Substitutions in a minibinder against a probable molybdenum cofactor guanylyltransferase from Kurthia

Target sequence: MNITGVILAGGKSSRYGKPKMFERFRGRPLYKVAVDAFEKNALPVVIATNETLLSHFSDENVTFITEQTPHEGPLYALTHVMEQVESDWYFVVAADMPFIDAAFIATLCRQITANCDAVIPTSNDNWQPLAALYHRRALEQAKQALFDNQRSMRALLHQVRVSFVEMNDTTTFLNINAVEDWPQGDKGDNK

Starting binder: SLDPFSPEYKEFILANIRRRLSQYRRKIRSEARRGASPRVQRKTRDEFARFKRLAKRIEAELKAQ

Backbone model:
């Protein structure tokens, strides 16, 4: 069973006007927190971004998947990765989550079952679709959602078999903007 | 929470490493066949050797438990 780490790094933060994922966090660019967490699990890493941001990345051991067109949302980015990169499962994380770590990744991967198409952390009905697992079987539903002009991860999740994993501590899921404000898990798709 | 020293965590990592080793073997052959630069081929072989050493270390740790 192949698992690929996918870092969604194509979005813009409207709050700051610049991608915060390149700012340093604990001595390294913020996006490298997720890269390092995947690598500690010996998982291959894909960074989904766009051509205007590509030159800001310095990693030589990751695969880059890029788009010409500006920001189409996280569902489009994941779908594009699934079309370009062969894997059974895709562990999707947003590039601006400073508290993603290797233990969380391993814990969620152990929750994979044969009867689900996505494994989604939740706390009090607050879904974390941008720190979650998606099976390749979800690709056709993702393409249909995009054809229907639905761009959110939640639109996909309503169309597939979801295994929800209750998590007691939500610190893992804070993004860098939410370190100053409390996050809403259903807005992990950039709004 | 998953203990990073648990046998279950080590088995998970080892399975991932073995998949990476298989991918790197294929990549080494492809780079040789298409005549990739010596620097590219050396980088790929160095990564393969690194994962191979890590796999042996984890296997030894599992046997010691």
């Amino acid at each position: 069973m192949n698992i690929t780490g996918v870092i969604l790094a194509g979005g813009k933060s409207s709050r700051y006007g610049k991608p915060k994922m390149f700012e340093r966090f604990r001595g390294r660019p913020l996006y490298k927190v997720a890269v390092d967490a995947f690598e500690k699990n010996a998982l291959p890493v894909v960074i989904a971004t766009n051509e205007t941001l590509l030159s800001h990345f310095s990693d030589e051991n990751v695969t880059f998947i890029t788009e010409q067109t500006p920001h189409e949302g996280p569902l489009y980015a994941l779908t594009h990765v699934m079309e370009q990169v062969e894997s059974d499962w895709y562990f999707v994380v947003a590039a601006d989550m400073p508290f993603i770590d290797a233990a969380f990744i391993a814990t969620l991967c152990r929750q994979i079952t044969a009867n689900c198409d996505a494994v989604i952390p939740t706390s009090n009905d607050n879904w974390q679709p941008l720190a979650a697992l998606y099976h390749r079987r979800a690709l056709e539903q993702a393409k249909q959602a995009l054809f229907d002009n639905q761009r959110s991860m939640r639109a996909l999740l309503h169309q597939v078999r979801v295994s929800f994993v209750e998590m007691n501590d939500t610190t893992t899921f804070l993004n860098i903007n939410a370190v100053e404000d409390w996050p809403q898990g259903d807005k992990g798709d950039n709004k | 929470s998953l203990d990073p020293f648990s046998p279950e965590y080590k088995e998970f990592i080892l399975a991932n490493i073995r998949r990476r080793l298989s991918q790197y073997r294929r990549k080494i052959r492809s780079e040789a066949r298409r005549g990739a630069s010596p620097r590219v081929q050396r980088k790929t072989r160095d990564e393969f050797a690194r994962f191979k050493r890590l796999a042996k270390r984890i296997e030894a740790e599992l046997k010691a438990q």

All structures here were computer models of the binder with its target, so every outcome is a prediction rather than a measurement.

1. The first step combined R19->M, R20->K and E47->A, and the predicted effect was strongly negative. In the starting design, binder R19 and R20 reached out from helix 1 to target loops. R19 hydrogen-bonded to the backbone of target M1 and lay against M1 and N2, while R20 hydrogen-bonded to the backbone of target L43 and rested on P44. Binder E47, on helix 2, only grazed target N61. The variant could not be placed reliably on the target. Methionine cannot donate a side-chain hydrogen bond and lysine lacks arginine's broad guanidinium group, so weaker backbone recognition was plausible, but no single substitution could be blamed. The starting design remained the incumbent.

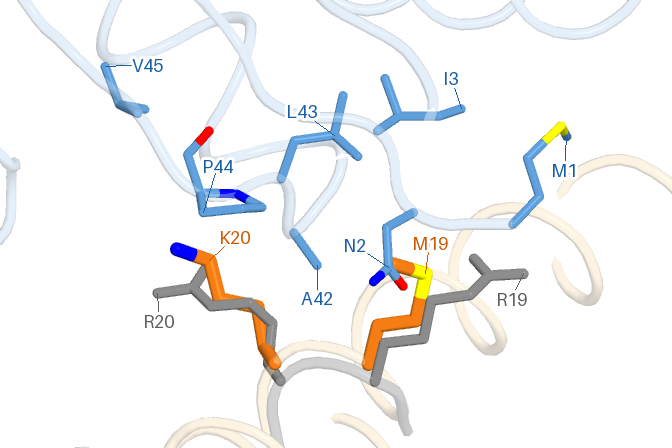
R20->K and R19->M laid onto the earlier design's pose near target M1, N2, L43 and P44, with old side chains gray, new ones orange and target residues blue. Here and below, any dashes link polar atoms that lie close in one sampled model; the text follows the consensus of the predictions, so the two can differ.

2. E47->R, tried alone, performed about level with the incumbent in silico. The longer arginine made real contact with target N61, which the glutamate had only brushed. Elsewhere on helix 2, however, binder K43 lost its packing and backbone hydrogen bond with target E60, and binder F51 lost contact with target A42. The gain and the losses may have cancelled, and the substitution was not kept.

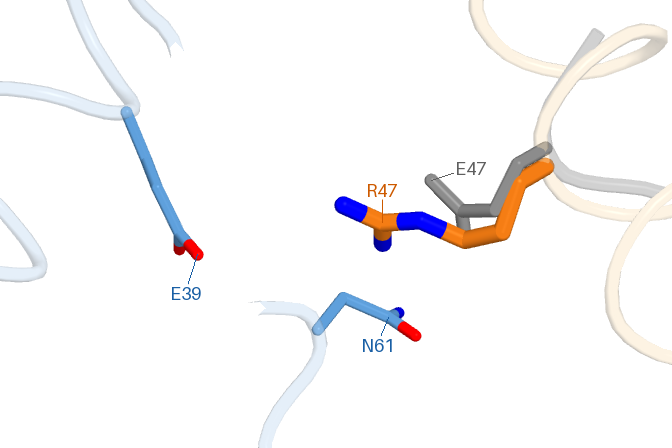
E47->R with target E39 and N61.

3. R19->K was expected to reduce affinity sharply. The arginine's contacts with target M1 and N2 gave way to a model with no dependable binding position. Lysine preserved the positive charge, so charge alone was evidently not enough at this helix 1 site. With no new contacts to inspect, the size of the drop went unexplained. The incumbent kept R19.

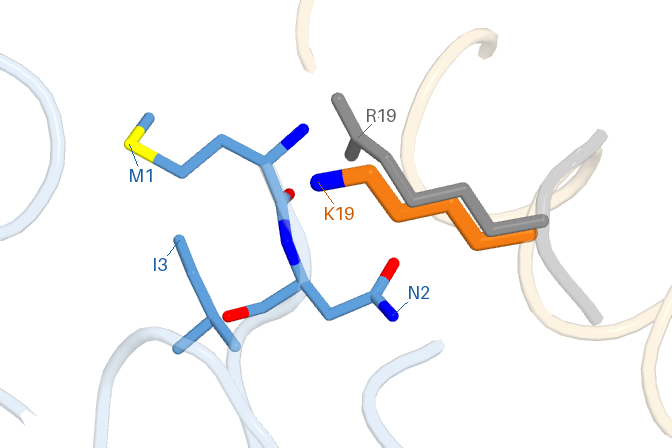
R19->K laid onto the earlier design's pose, with target M1, N2 and I3.

4. Next came I13->N, N16->M and R20->W, which together underperformed badly in silico. All three lay along helix 1. Binder I13 had leaned on target N41, binder N16 had hydrogen-bonded to the N41 backbone while touching target A42 and L43, and binder R20 had bonded to the L43 backbone. The variant found no convincing position on the target. Exposed loop backbone generally favors well-placed polar partners, and exchanging N16 and R20 for bulky, largely nonpolar residues may have left it unsatisfied, although the parts were not tested separately. All were discarded.

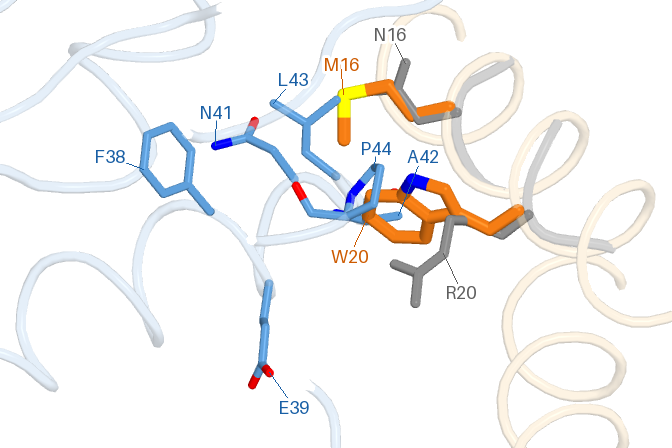
R20->W and N16->M laid onto the earlier design's pose, with target residues including N41, A42, L43 and P44.

5. For F5->N, the predicted effect was positive. Position 5 sat in the binder's N-terminal loop, and neither residue made a lasting contact with the target, so the interface offered no direct explanation. Asparagine often suits turns and tolerates solvent better than phenylalanine, which may have helped the loop settle. The N5 variant became the incumbent.

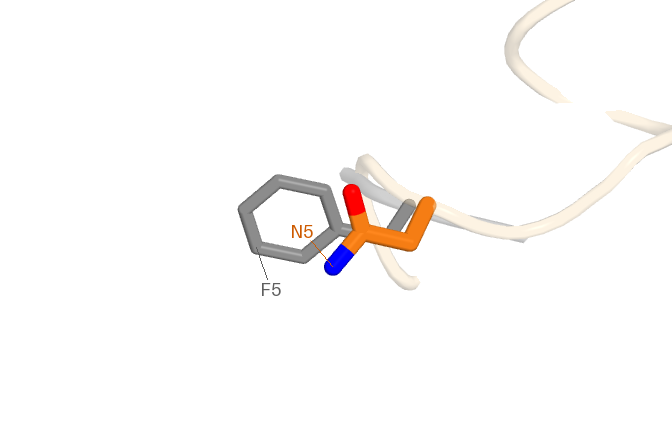
F5->N, with no target residue close enough to be drawn.

6. The pair K43->I and E47->P was expected to hurt. Binder K43 had lain against target E60 and hydrogen-bonded to its backbone, and binder E47 had skimmed target N61. Neither replacement stayed in touch with the target. Isoleucine has no donor group for that bond, and proline tends to disrupt the middle of a helix. Since similar K43 contacts had vanished in step 2 without a net penalty, strain in helix 2 was a reasonable suspect, though an unproven one. The incumbent stood.

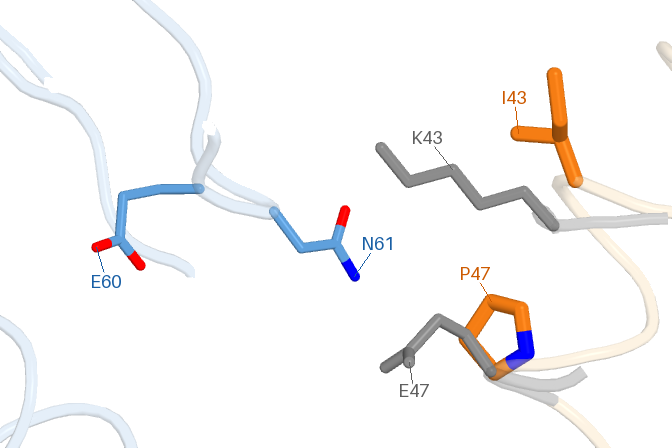
K43->I and E47->P with target E60 and N61.

7. L2->F, F12->E and E47->D went in together, and the predicted effect was heavily negative. From the N-terminal loop, binder L2 had nestled against A106 and R110 on a target helix. Binder F12, on helix 1, had covered target N41, A106 and C109, while E47 hardly reached target N61. The modelling gave no trustworthy arrangement for the new complex. Putting a carboxylate against the nonpolar A106 and C109 surface looked costly, but the larger residue at position 2 or the shorter one at 47 could also have contributed. None was carried forward.

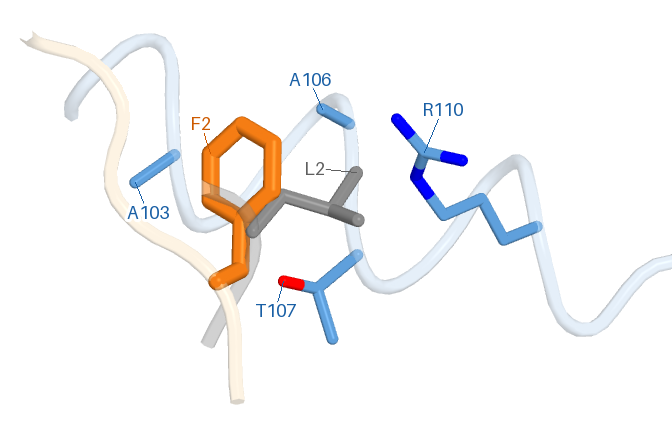
L2->F with target A103, A106, T107 and R110.

8. On its own, I17->E underperformed the incumbent by a wide margin in silico. Binder I17, on helix 1, had sat against target A42, and the glutamate variant had no reliable docked position. An alanine methyl group offers a charged side chain nothing in return for the water it must shed. The substitution probably spoiled that hydrophobic contact and may also have disturbed packing between the binder's helices. I17 was retained.

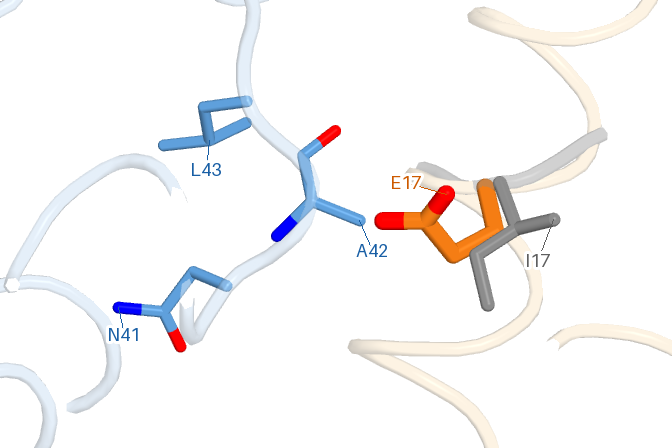
I17->E laid onto the earlier design's pose, with target N41, A42 and L43.

9. The combination of P4->E, I13->V and D46->N was expected to enhance affinity. Binder P4 had made no persistent contact, whereas E4 formed a salt bridge from the N-terminal loop to target K40. V13 kept the contact with target N41 that isoleucine had made, using a slightly smaller side chain. Position 46, on helix 2, did not engage the target as either residue. The new charge pair was the most visible explanation, but it was not isolated, and all three substitutions entered the incumbent.

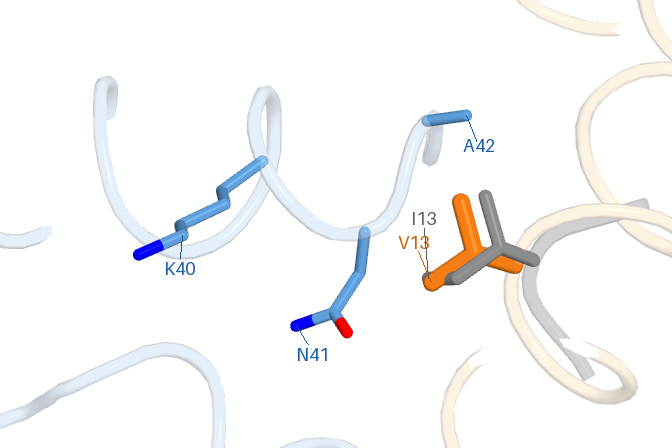
I13->V with target K40, N41 and A42.

10. V13->I with F51->M was expected to hurt considerably. The restored isoleucine touched target N41 just as valine had, but on helix 2, M51 only brushed target A42, where the phenyl ring had made firm contact. Isoleucine had served at position 13 in earlier incumbents, so suspicion fell more on the flexible methionine. The A42 contact had also been lost in step 2 without a net cost, however, so the ring may have mattered for supporting the binder's own fold too. V13 and F51 stayed.

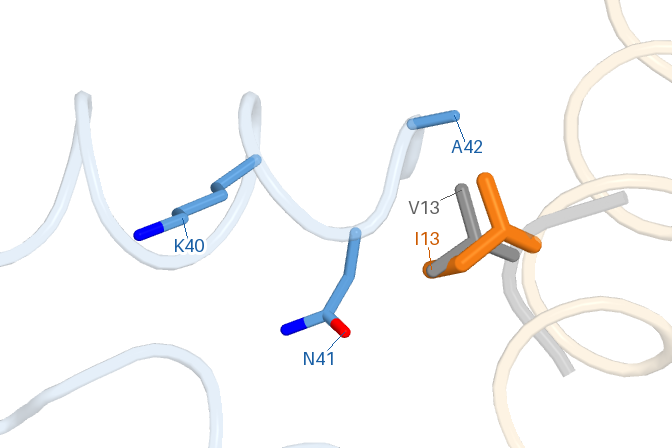
V13->I with target K40, N41 and A42.

11. With S1->V and R19->F, the predicted effect was neutral. At the binder's N-terminus, serine had been at the fringe of target A103 and T107, and valine settled against A103. Binder F19 kept contact with target N2 but gave up arginine's packing and hydrogen bond with target M1. A small hydrophobic gain could have offset that loss, or neither may have mattered much. Either way, this design did not need the M1 hydrogen bond, so its loss was an incomplete explanation for step 3. The incumbent was unchanged.

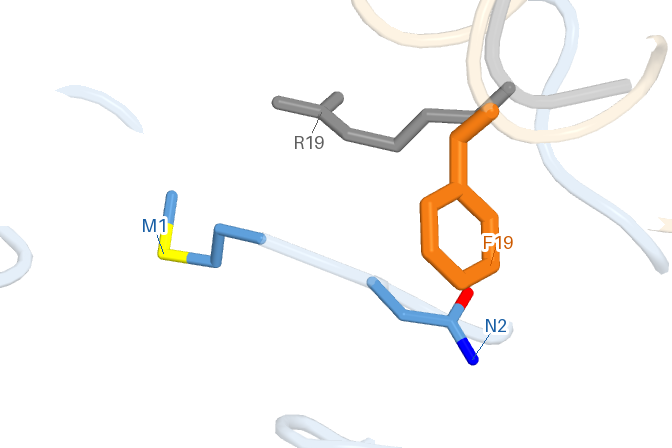
R19->F with target M1 and N2.

12. E4->Q and Y9->Q were together expected to reduce affinity greatly. The neutral Q4 lost the salt bridge to target K40. On helix 1, binder Y9 had hydrogen-bonded to target N41 and lain against target A106, whereas Q9 managed only a glancing contact with target R110. Binder L2 also lost its backbone hydrogen bond to target T107 and its contact with R110, suggesting that the whole N-terminal region had loosened. Tyrosine's pairing of a broad ring with a polar tip seemed well suited to this site, but its share could not be separated from that of E4. Both substitutions were dropped.

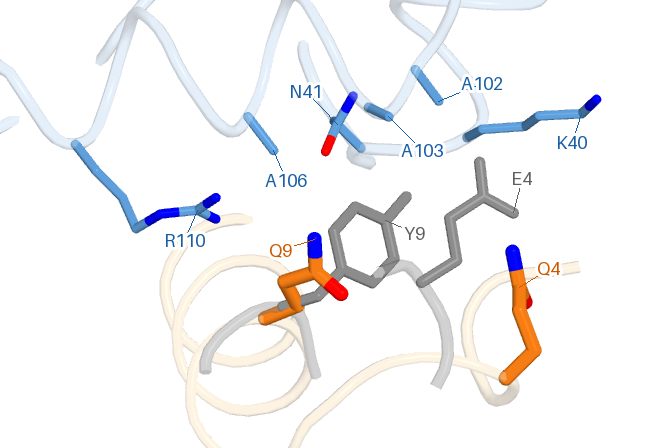
Y9->Q and E4->Q with target residues including K40, N41, A106 and R110.

13. S1->H was expected neither to help nor to hurt. Histidine rested on target A103, which serine had scarcely reached, much as valine had in step 11. Chain ends are often mobile, so an extra contact there may have been worth little. The incumbent kept S1.

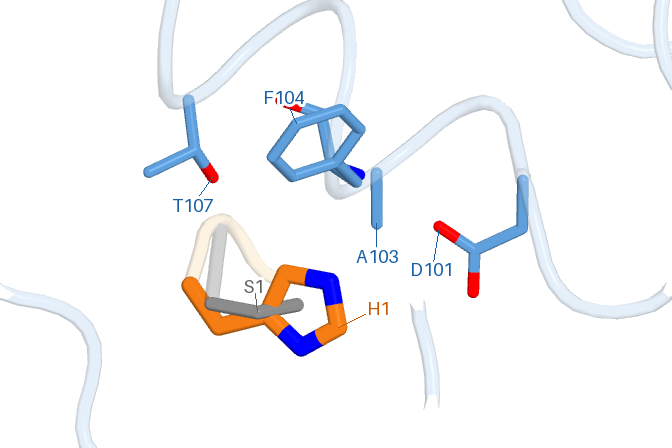
S1->H with target D101, A103, F104 and T107.

14. The predicted effect of S22->A was negligible. This helix 1 position had no sustained contact with the target before or after. Alanine generally favors helices more than serine does, but no benefit showed, and the substitution was not adopted.

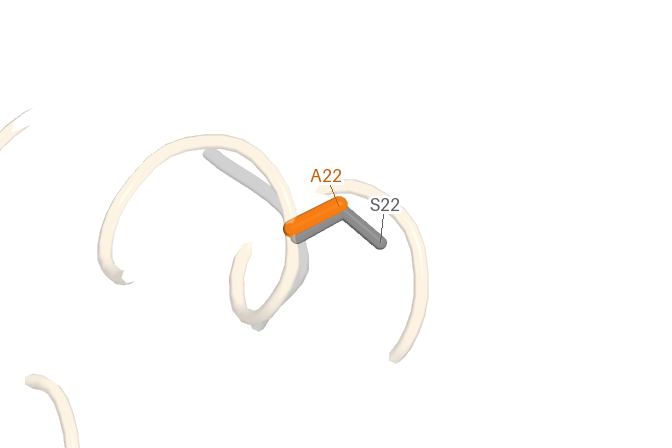
S22->A, with no target residue near enough to be shown.

15. Q23->D together with L54->W outperformed the incumbent in silico. On helix 1, the change to D23 removed a marginal contact with target N2. On helix 2, binder L54 had not engaged the target, but W54 reached target K40 and A42. A large indole ring can lie along a lysine's aliphatic stem and cover a neighboring alanine, so the added packing was the likelier source of the gain, although D23 was not tested apart from it. Both were carried forward.

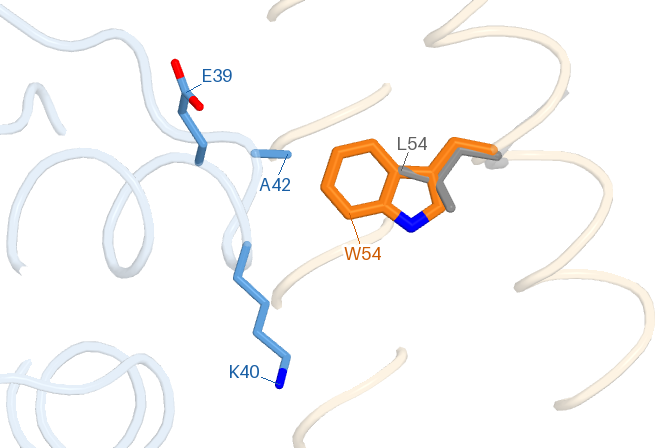
L54->W with target E39, K40 and A42.

16. R19->E left predicted affinity essentially unchanged. Despite the reversed charge, the glutamate still touched target M1 and N2 and hydrogen-bonded to the M1 backbone, presumably as an acceptor. Binder E47 lost its contact with target N61. Position 19 thus did not appear to require a positive charge, and the lysine result from step 3, obtained in an earlier background, remained unexplained. The incumbent kept R19.

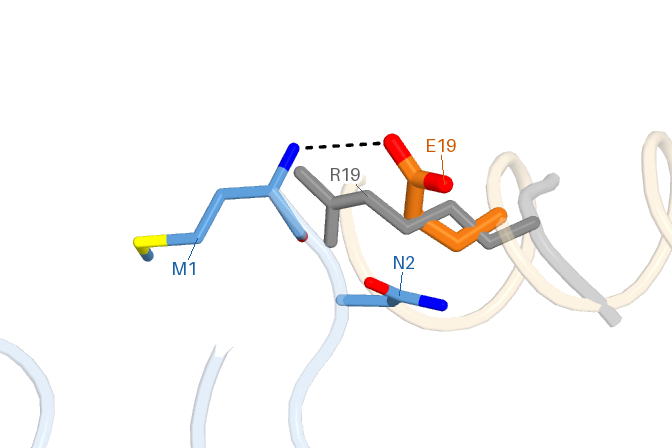
R19->E with target M1 and N2.

The best design overall came from step 15 and carried P4->E, F5->N, I13->V, Q23->D, D46->N and L54->W. It far outperformed the starting binder in silico, and its interface was modelled with confidence.

Final binder: SLDENSPEYKEFVLANIRRRLSDYRRKIRSEARRGASPRVQRKTRNEFARFKRWAKRIEAELKAQ

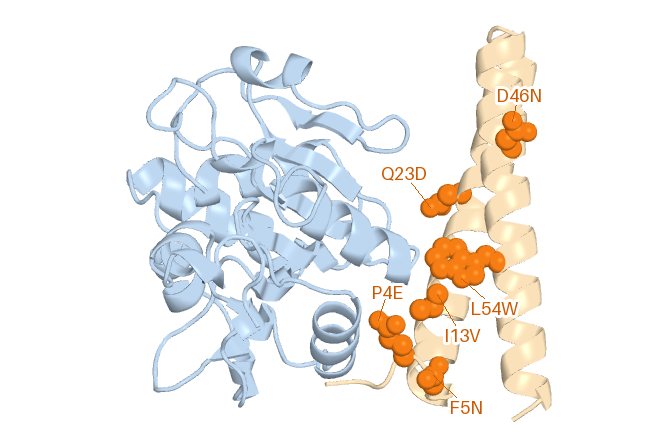
The whole final complex, with the target pale blue, the binder pale orange and the side chains that differ from the start as orange spheres.

For this target, the predictions favor a binder that covers two neighboring patches, target K40 to P44 and the helix bearing A106 to R110. Against the helix, they favor nonpolar packing from binder L2 and F12, with a tyrosine at 9 that also hydrogen-bonds to target N41. Around target N41 and A42, they favor a compact hydrophobic residue at 13, isoleucine at 17 and aromatic rings at 51 and 54. Binder N16 and R20 supply hydrogen bonds to the target backbone, and an acidic residue at 4 pairs with target K40. Most of these preferences rest on grouped substitutions and are correspondingly tentative.

The models also favor asparagine over phenylalanine at binder position 5. They appear more tolerant at 1 and 22, at 47 for arginine, and at 19 for glutamate or phenylalanine, though not lysine. They argue against an acidic residue at 17 and, less directly, against one at 12, a proline within helix 2, loss of the rings at 9 or 51, and removal of the backbone-binding groups at 16 and 20.